The target is a colicin E3-like ribonuclease domain-containing protein from Hyphomicrobiales, and the sequence shown may be a single domain of it.

Target: MRDGDHGHFPPPPTLKGFPDAVRSRAKTPRDGGGLRTRWVNRGDRTIYEWDYRHGTVEVYDKRGDHKGEADANTGKMIKGRDPTRRIEP

Starting binder, a nanobody (VHH): QWQLVESGGGLVQAGGSLRLSCTASGFTFSNYNMGWYRQTAGNEREWVAFIRTSGTTYYADSVKGRFTISRDNAKNTVYLQMNSLKPEDTAVYYCAARHAKSYYTDSFKLFYWGQGTPVTVSS

Predicted complex (target, then binder):
Amino acid sequence: MRDGDHGHFPPPPTLKGFPDAVRSRAKTPRDGGGLRTRWVNRGDRTIYEWDYRHGTVEVYDKRGDHKGEADANTGKMIKGRDPTRRIEP
Amino acid sequence: QWQLVESGGGLVQAGGSLRLSCTASGFTFSNYNMGWYRQTAGNEREWVAFIRTSGTTYYADSVKGRFTISRDNAKNTVYLQMNSLKPEDTAVYYCAARHAKSYYTDSFKLFYWGQGTPVTVSS
Repeated sequence: MRDGDHGHFPPPPTLKGFPDAVRSRAKTPRDGGGLRTRWVNRGDRTIYEWDYRHGTVEVYDKRGDHKGEADANTGKMIKGRDPTRRIEP
Repeated sequence: QWQLVESGGGLVQAGGSLRLSCTASGFTFSNYNMGWYRQTAGNEREWVAFIRTSGTTYYADSVKGRFTISRDNAKNTVYLQMNSLKPEDTAVYYCAARHAKSYYTDSFKLFYWGQGTPVTVSS
């Protein structure tokens, strides 16, 4: 749930819950400017983008379609798919 | 130039039904994915139901089995049939449109939004 810019969590250097994910070129604009920190799993091309508001990662498939939201440290999915969300892969 | 006009909201008792409609103009409706969102005071809009140009439908867990989204491309209209309404369904309901090939971002400027239609479900 988001209600403006009340929370801000800086991205970690790595995703402990997704050890095969490596930093990749950011592409997705943020509200307020800049681009979202991105990691990509080199094997299956899953995309992870930092959620600055919740301190979690938004998870997308290789086509850029949303799969859910996950805890960056445990890798556990904590919210399901939002079919309205699609990013540039 | 583009327009989305919602209708069908109102006051209904718990357990009742409402049918929302959203009529589009100013863009090629058949190229747009359509959705319904809702918002309560002090909260962000939340996704309720979504229908792709293919006709594939999606629902938030809180409304599955109670709400049905449909579209009529000939009438440029998307519908939300809301059955078994609960007080927690009380919100302003917004119609939203996004081109099927567009990317989503945190910026909502890729969505066309209606003005909203209020729904109140009394206990």

The site consists mostly of loops, including the target's Asp31, Arg63 to Asp65, and Arg81 to Pro89. Numbering runs sequentially along each chain. All structures and binding outcomes here are computed predictions, not measurements. Each design is made from, and compared with, the best one so far, called the template.

## Design 1

Q: The starting nanobody has no reliable placement on the target, so Tyr104 in its CDR3 loop has no assignable contacts. What does Y104T do?

A: It is predicted to boost binding, and this design becomes the template. The backbone of Thr104 hydrogen-bonds to that of target Arg86. A smaller side chain probably lets the two main chains approach.

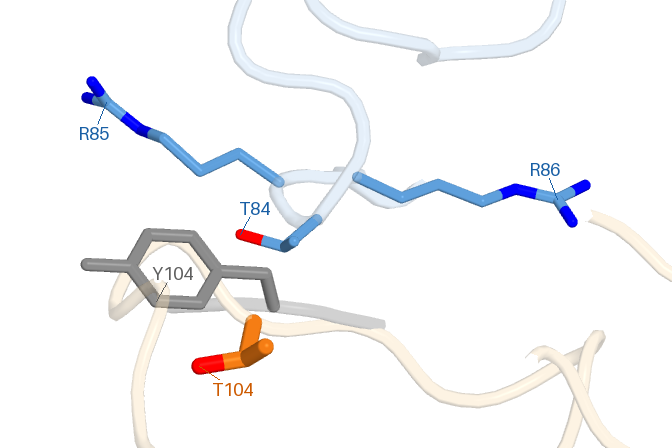
Y104T near target Thr84, Arg85 and Arg86, with the old side chain gray, the new one orange and target residues blue. Each close-up shows one of several predicted models, with close polar atoms joined by dashes; a bond that most other predictions lack is treated as absent in the text.

## Design 2

Q: Binder Tyr103 lies against target Arg86 to Pro89, Thr105 has a backbone hydrogen bond to Arg85, and Leu110 has no lasting contact. How does Y103R + T105S + L110G fare?

A: Predicted binding is stronger, and all three changes are kept. Arg103 forms a salt bridge with target Glu88 and a hydrogen bond to the Ile87 backbone, while Ser105 preserves the Arg85 bond and Gly110 stays uninvolved. Binder Ala100 loses a backbone bond to target Arg86, whose positive charge now lies near binder Arg52 and Arg103. The new bonds may outweigh these costs, though no change is tested alone.

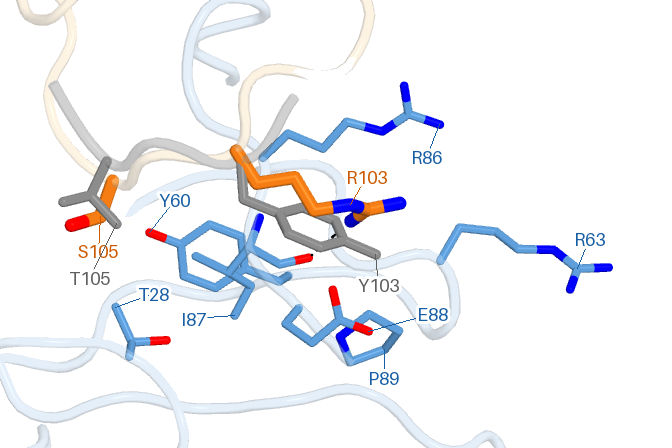
Y103R + T105S with target Arg63 and Arg86 to Pro89.

## Design 3

Q: Binder Tyr58, in CDR2, rests on target Arg81 and Pro83, while Ser107, in CDR3, hydrogen-bonds to target Asp82, Thr84 and Arg85. What follows from Y58F + S107T?

A: The modelled interaction gets much weaker, and the template stays. The nanobody no longer has a dependable position. Either the hydroxyl lost at 58 or the methyl added at 107 could be responsible.

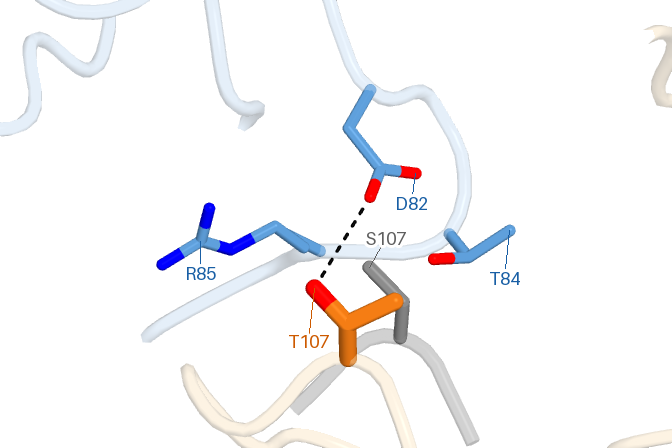
S107T beside target Asp82, Thr84 and Arg85.

## Design 4

Q: Binder Thr104 pairs with target Arg86 through its backbone. What is the effect of T104A?

A: The change is computed to be unfavorable and is dropped. The backbone bond survives, and binder Ala100 regains its own to Arg86, so the contacts do not explain the result. Threonine's branched side chain may better support an extended backbone.

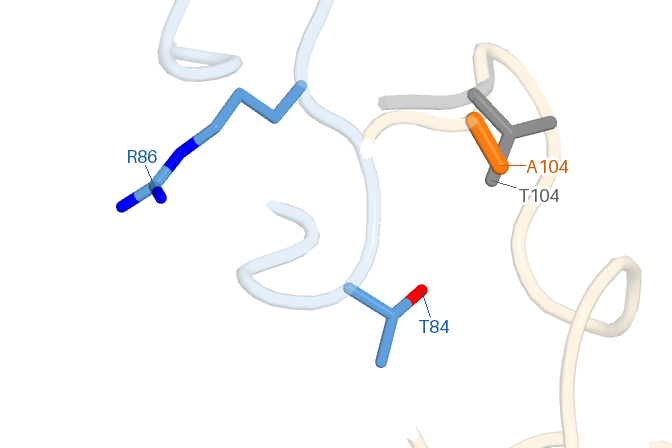
T104A beside target Thr84 and Arg86.

## Design 5

Q: Binder Ser107 hydrogen-bonds to target Asp82, Thr84 and Arg85. What happens with S107H?

A: Predicted binding is far weaker, so serine stays. No convincing complex forms, which suggests that a ring is too bulky this close to the target loop.

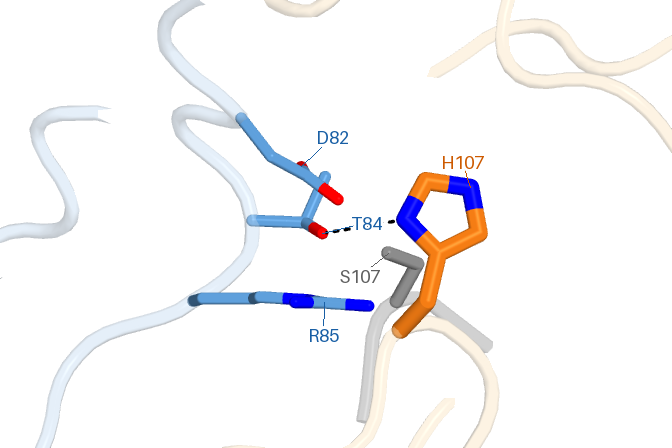
S107H with target Asp82, Thr84 and Arg85.

## Design 6

Q: Asp106 in the binder's CDR3 sits near target Asp31. How does D106S compare?

A: The modelled interaction gets stronger, giving a new template. Ser106 just brushes target Thr84 and Arg85. Binder Lys109 gains a salt bridge with target Asp31, although Ser107 loses its bond to target Asp82. Removing a negative charge likely relieves repulsion and frees the lysine to pair.

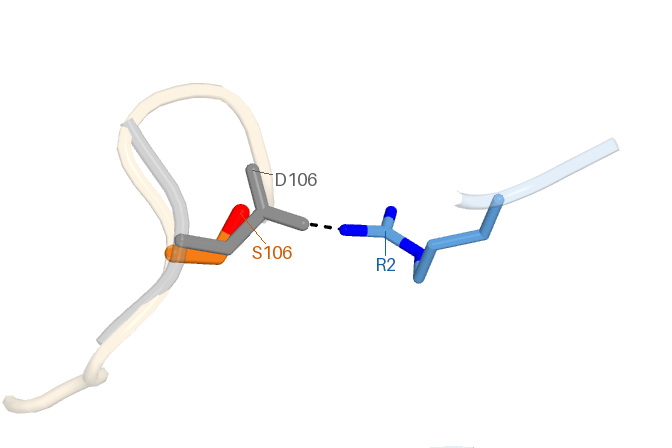
D106S with target Arg2.

## Design 7

Q: Binder Phe50, in CDR2, lies against target Pro83 and Thr84. In CDR3, Ser107 now only grazes target Asp82, Thr84 and Arg85, and Phe108 has no regular partner. What does F50H + S107E + F108Q do?

A: It is predicted to diminish binding sharply and is discarded. The binder's placement becomes uncertain. Poorer nonpolar packing at 50, or a larger, acidic residue near target Asp82, could contribute.

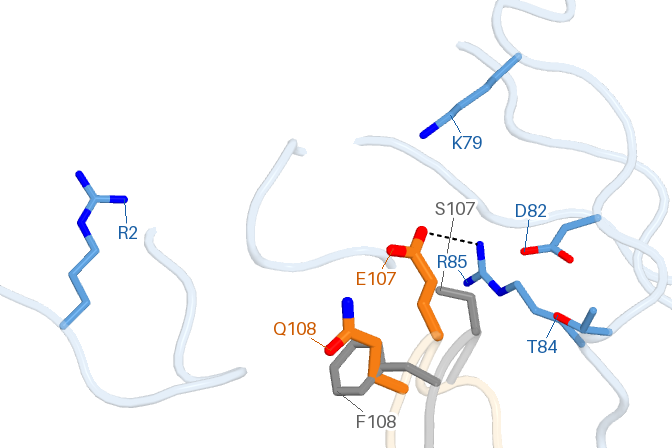
S107E + F108Q with target Asp82, Thr84 and Arg85.

## Design 8

Q: The binder's Asn31, in CDR1, makes no persistent contact with the target. What comes of N31D?

A: Predicted binding is about the same, and the template is retained. The new aspartate also finds no partner, probably because it lies away from the interface.

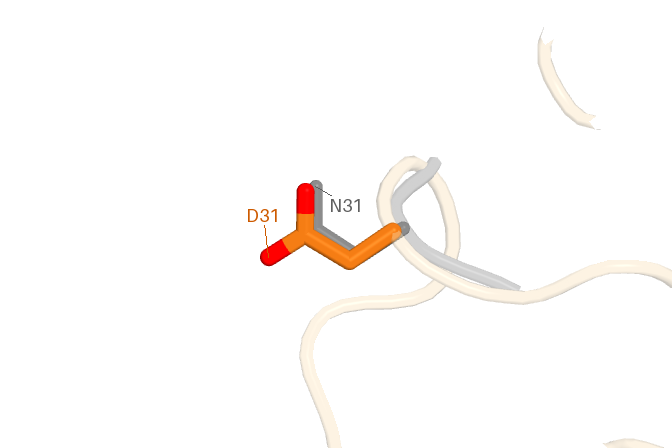
N31D, with no target residue close enough to draw.

## Design 9

Q: In CDR3, Lys101 has no stable target contact and Ser102 skims target Arg86. How does K101S + S102I fare?

A: The pair is computed to be favorable and joins the template. Neither new residue holds a contact, so the interface offers no direct explanation. Less positive charge near an arginine-rich site, or a better loop shape, might help.

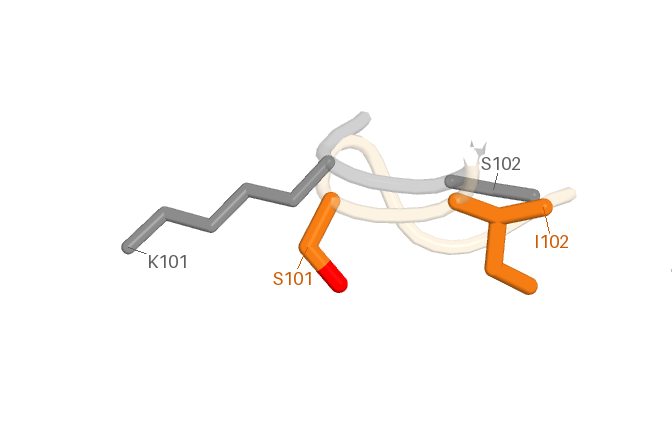
K101S + S102I, with no target residue near enough to show.

## Design 10

Q: Binder Asn31 still lacks a target partner. What does N31D do on this template?

A: The modelled interaction is essentially unchanged, so asparagine stays. Again the aspartate does not engage the target.

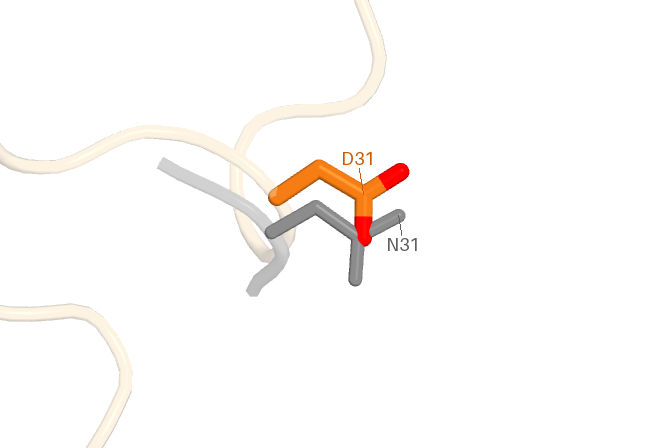
N31D, with no target residue within drawing range.

## Design 11

Q: Binder Ser106 and Ser107 lightly touch target Thr84 and Arg85, and Ser107 also grazes Asp82. What follows from S106D + S107A?

A: Predicted binding is much weaker, and neither change is kept. Ala107 makes a backbone hydrogen bond to target Thr84, and binder Arg98 settles against that residue. However, Asp106 has no lasting contact, binder Trp47 leaves target Asp82, and the Lys109 bridge to target Asp31 breaks. The restored negative charge probably accounts for part of the loss.

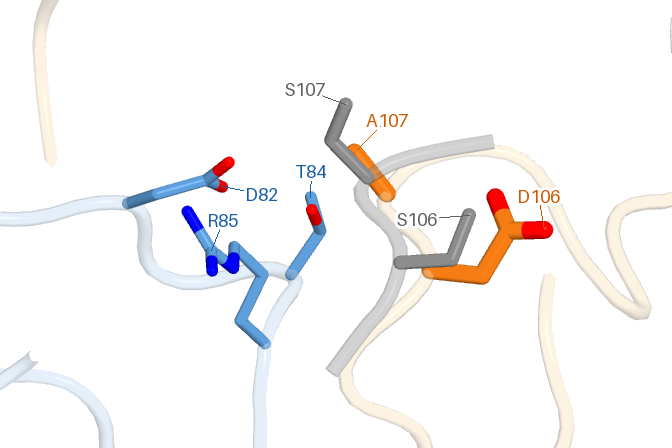
S106D + S107A near target Asp82, Thr84 and Arg85.

## Design 12

Q: Binder Arg52, in CDR2, forms a salt bridge with target Asp65 and bonds to the Pro83 backbone, close to Arg86. Binder Thr104 and Ser105 make backbone bonds to Arg86 and Arg85, respectively. What does R52W + T104Q + S105D do?

A: It is computed to be strongly unfavorable and is set aside. No clear binding arrangement remains. Tryptophan cannot replace the salt bridge, and the CDR3 changes may disturb the backbone pairing, but their effects cannot be separated.

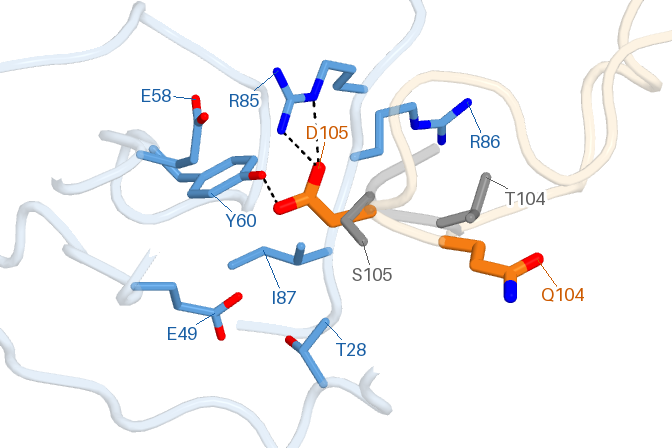
T104Q + S105D with target residues including Glu49, Glu58, Arg85 and Arg86.

## Design 13

Q: Binder Tyr58 rests on target Arg81 and Pro83, and Ser106 brushes Thr84 and Arg85. Binder Arg103 lies along target Arg86 to Glu88, pairing with Glu88 and bonding to the Arg63 and Ile87 backbones. How does Y58F + R103Y + S106D compare?

A: The modelled interaction gets far weaker, and the template stands. Phe58 keeps the same packing, and Tyr103 lies against target Arg86 and Ile87, hydrogen-bonding to the former. The salt bridges to target Glu88 and Asp31 both vanish, a plausible reason for the decline.

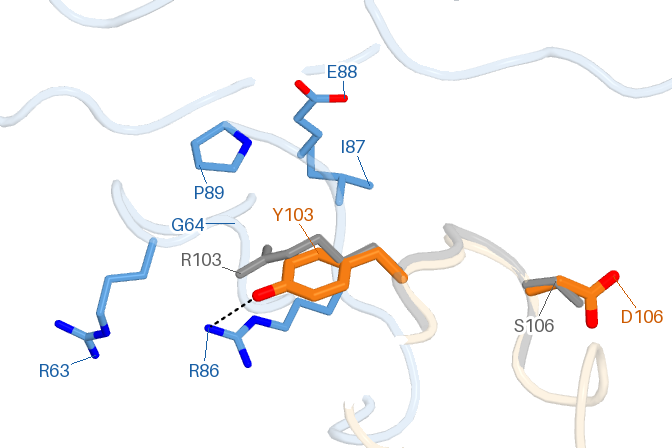
R103Y + S106D with target Arg63, Gly64 and Arg86 to Pro89.

## Design 14

Q: Binder Ser107 makes only glancing contact with target Asp82, Thr84 and Arg85. What does S107A do alone?

A: It is predicted to diminish binding and is not adopted. Ala107 grazes the same residues and binder Arg98 gains packing against target Thr84, so the contacts give no clear cause. Since histidine also fares poorly, the position may need both small size and polarity.

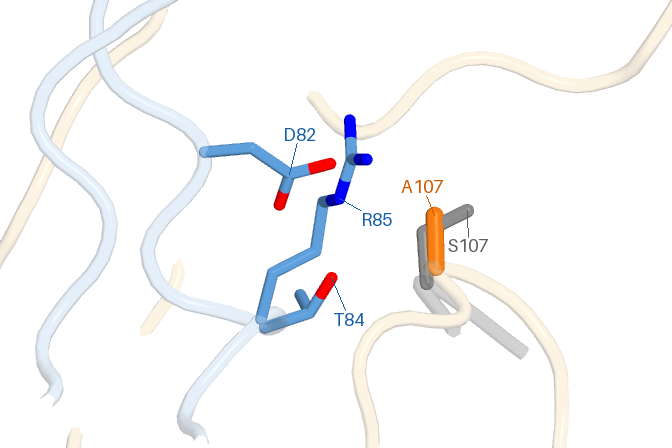
S107A beside target Asp82, Thr84 and Arg85.

## Design 15

Q: Binder Tyr58 leans on target Arg81 and Pro83. In CDR3, Arg98 bonds to the target's Thr84 backbone and Arg103 pairs with its Glu88. What happens with Y58D + R98D + R103E?

A: Predicted binding is far weaker, and the changes are rejected. The nanobody cannot be placed reliably. Although the site is rich in arginine, these acids probably sacrifice specific contacts, and Glu103 would face the like-charged target Glu88.

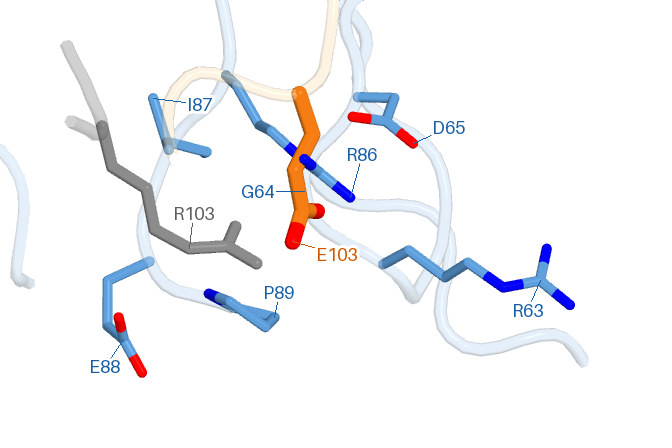
R103E laid onto the template's pose, with target Arg63 to Asp65 and Arg86 to Pro89.

## Design 16

Q: Binder Phe50 covers target Pro83 and Thr84, while Arg52 and Arg103 pair with target Asp65 and Glu88. What comes of F50V + R52K + R103N?

A: The set is predicted to diminish binding greatly, leaving the template in place. No well-defined complex emerges. Valine offers less surface, lysine has fewer hydrogen-bonding options, and asparagine is short and neutral. Any of these could matter.

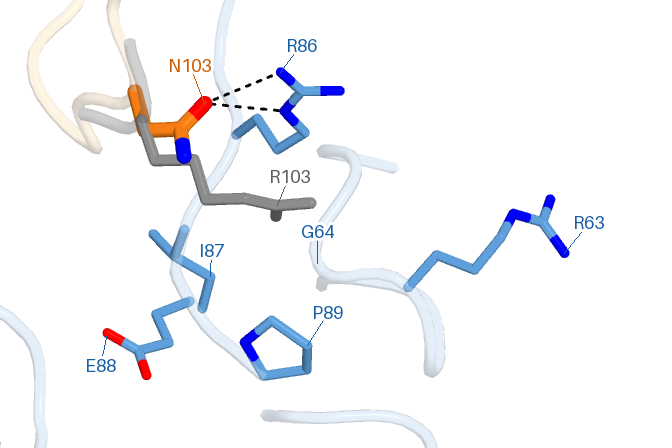
R103N with target Arg63, Gly64 and Arg86 to Pro89.

## Design 17

Q: Binder Thr104 shares a backbone hydrogen bond with target Arg86. What does T104Y do now that its neighbors have changed?

A: The reversal is computed to be highly unfavorable, so threonine stays. As at the start, the binder has no settled position, suggesting that tyrosine's bulk obstructs the backbone pairing.

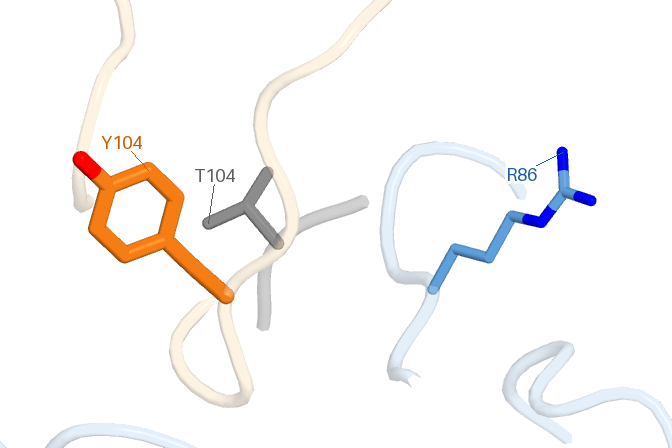
T104Y beside target Arg86.

## What the predictions favor

Design 9 is the best overall, with predicted binding far stronger than at the start. It carries K101S + S102I + Y103R + Y104T + T105S + D106S + L110G.

Final sequence: QWQLVESGGGLVQAGGSLRLSCTASGFTFSNYNMGWYRQTAGNEREWVAFIRTSGTTYYADSVKGRFTISRDNAKNTVYLQMNSLKPEDTAVYYCAARHASIRTSSSFKGFYWGQGTPVTVSS

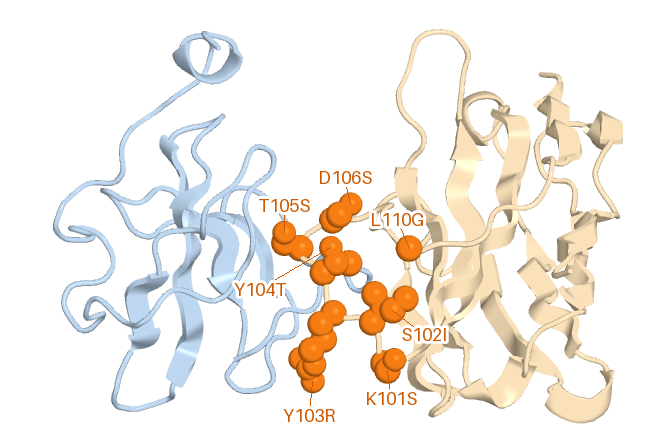
The whole final complex, with the target pale blue, the binder pale orange and side chains that differ from the start as orange spheres.

The predictions favor a CDR3 that runs close along the target's C-terminal loop, with backbone bonds from binder positions 104 and 105 to Arg86 and Arg85. Compact, polar side chains suit this stretch: threonine at 104 and serine at 106 and 107.

Around it, binder Arg52, Arg103 and Lys109 pair with target Asp65, Glu88 and Asp31, and Arg98 bonds to the target's Thr84 backbone. The binder's aromatic Trp47 (framework), Phe50, Tyr58 and Phe111 cover target Arg81 to Thr84. These roles rest on modelled contacts, as none of these residues is changed alone.

For stronger predicted binding, keep those positive and aromatic side chains, and avoid an acid at 106 and either bulky rings or alanine at 104 and 107. Match each charge to its nearest target partner, which can be acidic even in an arginine-rich site.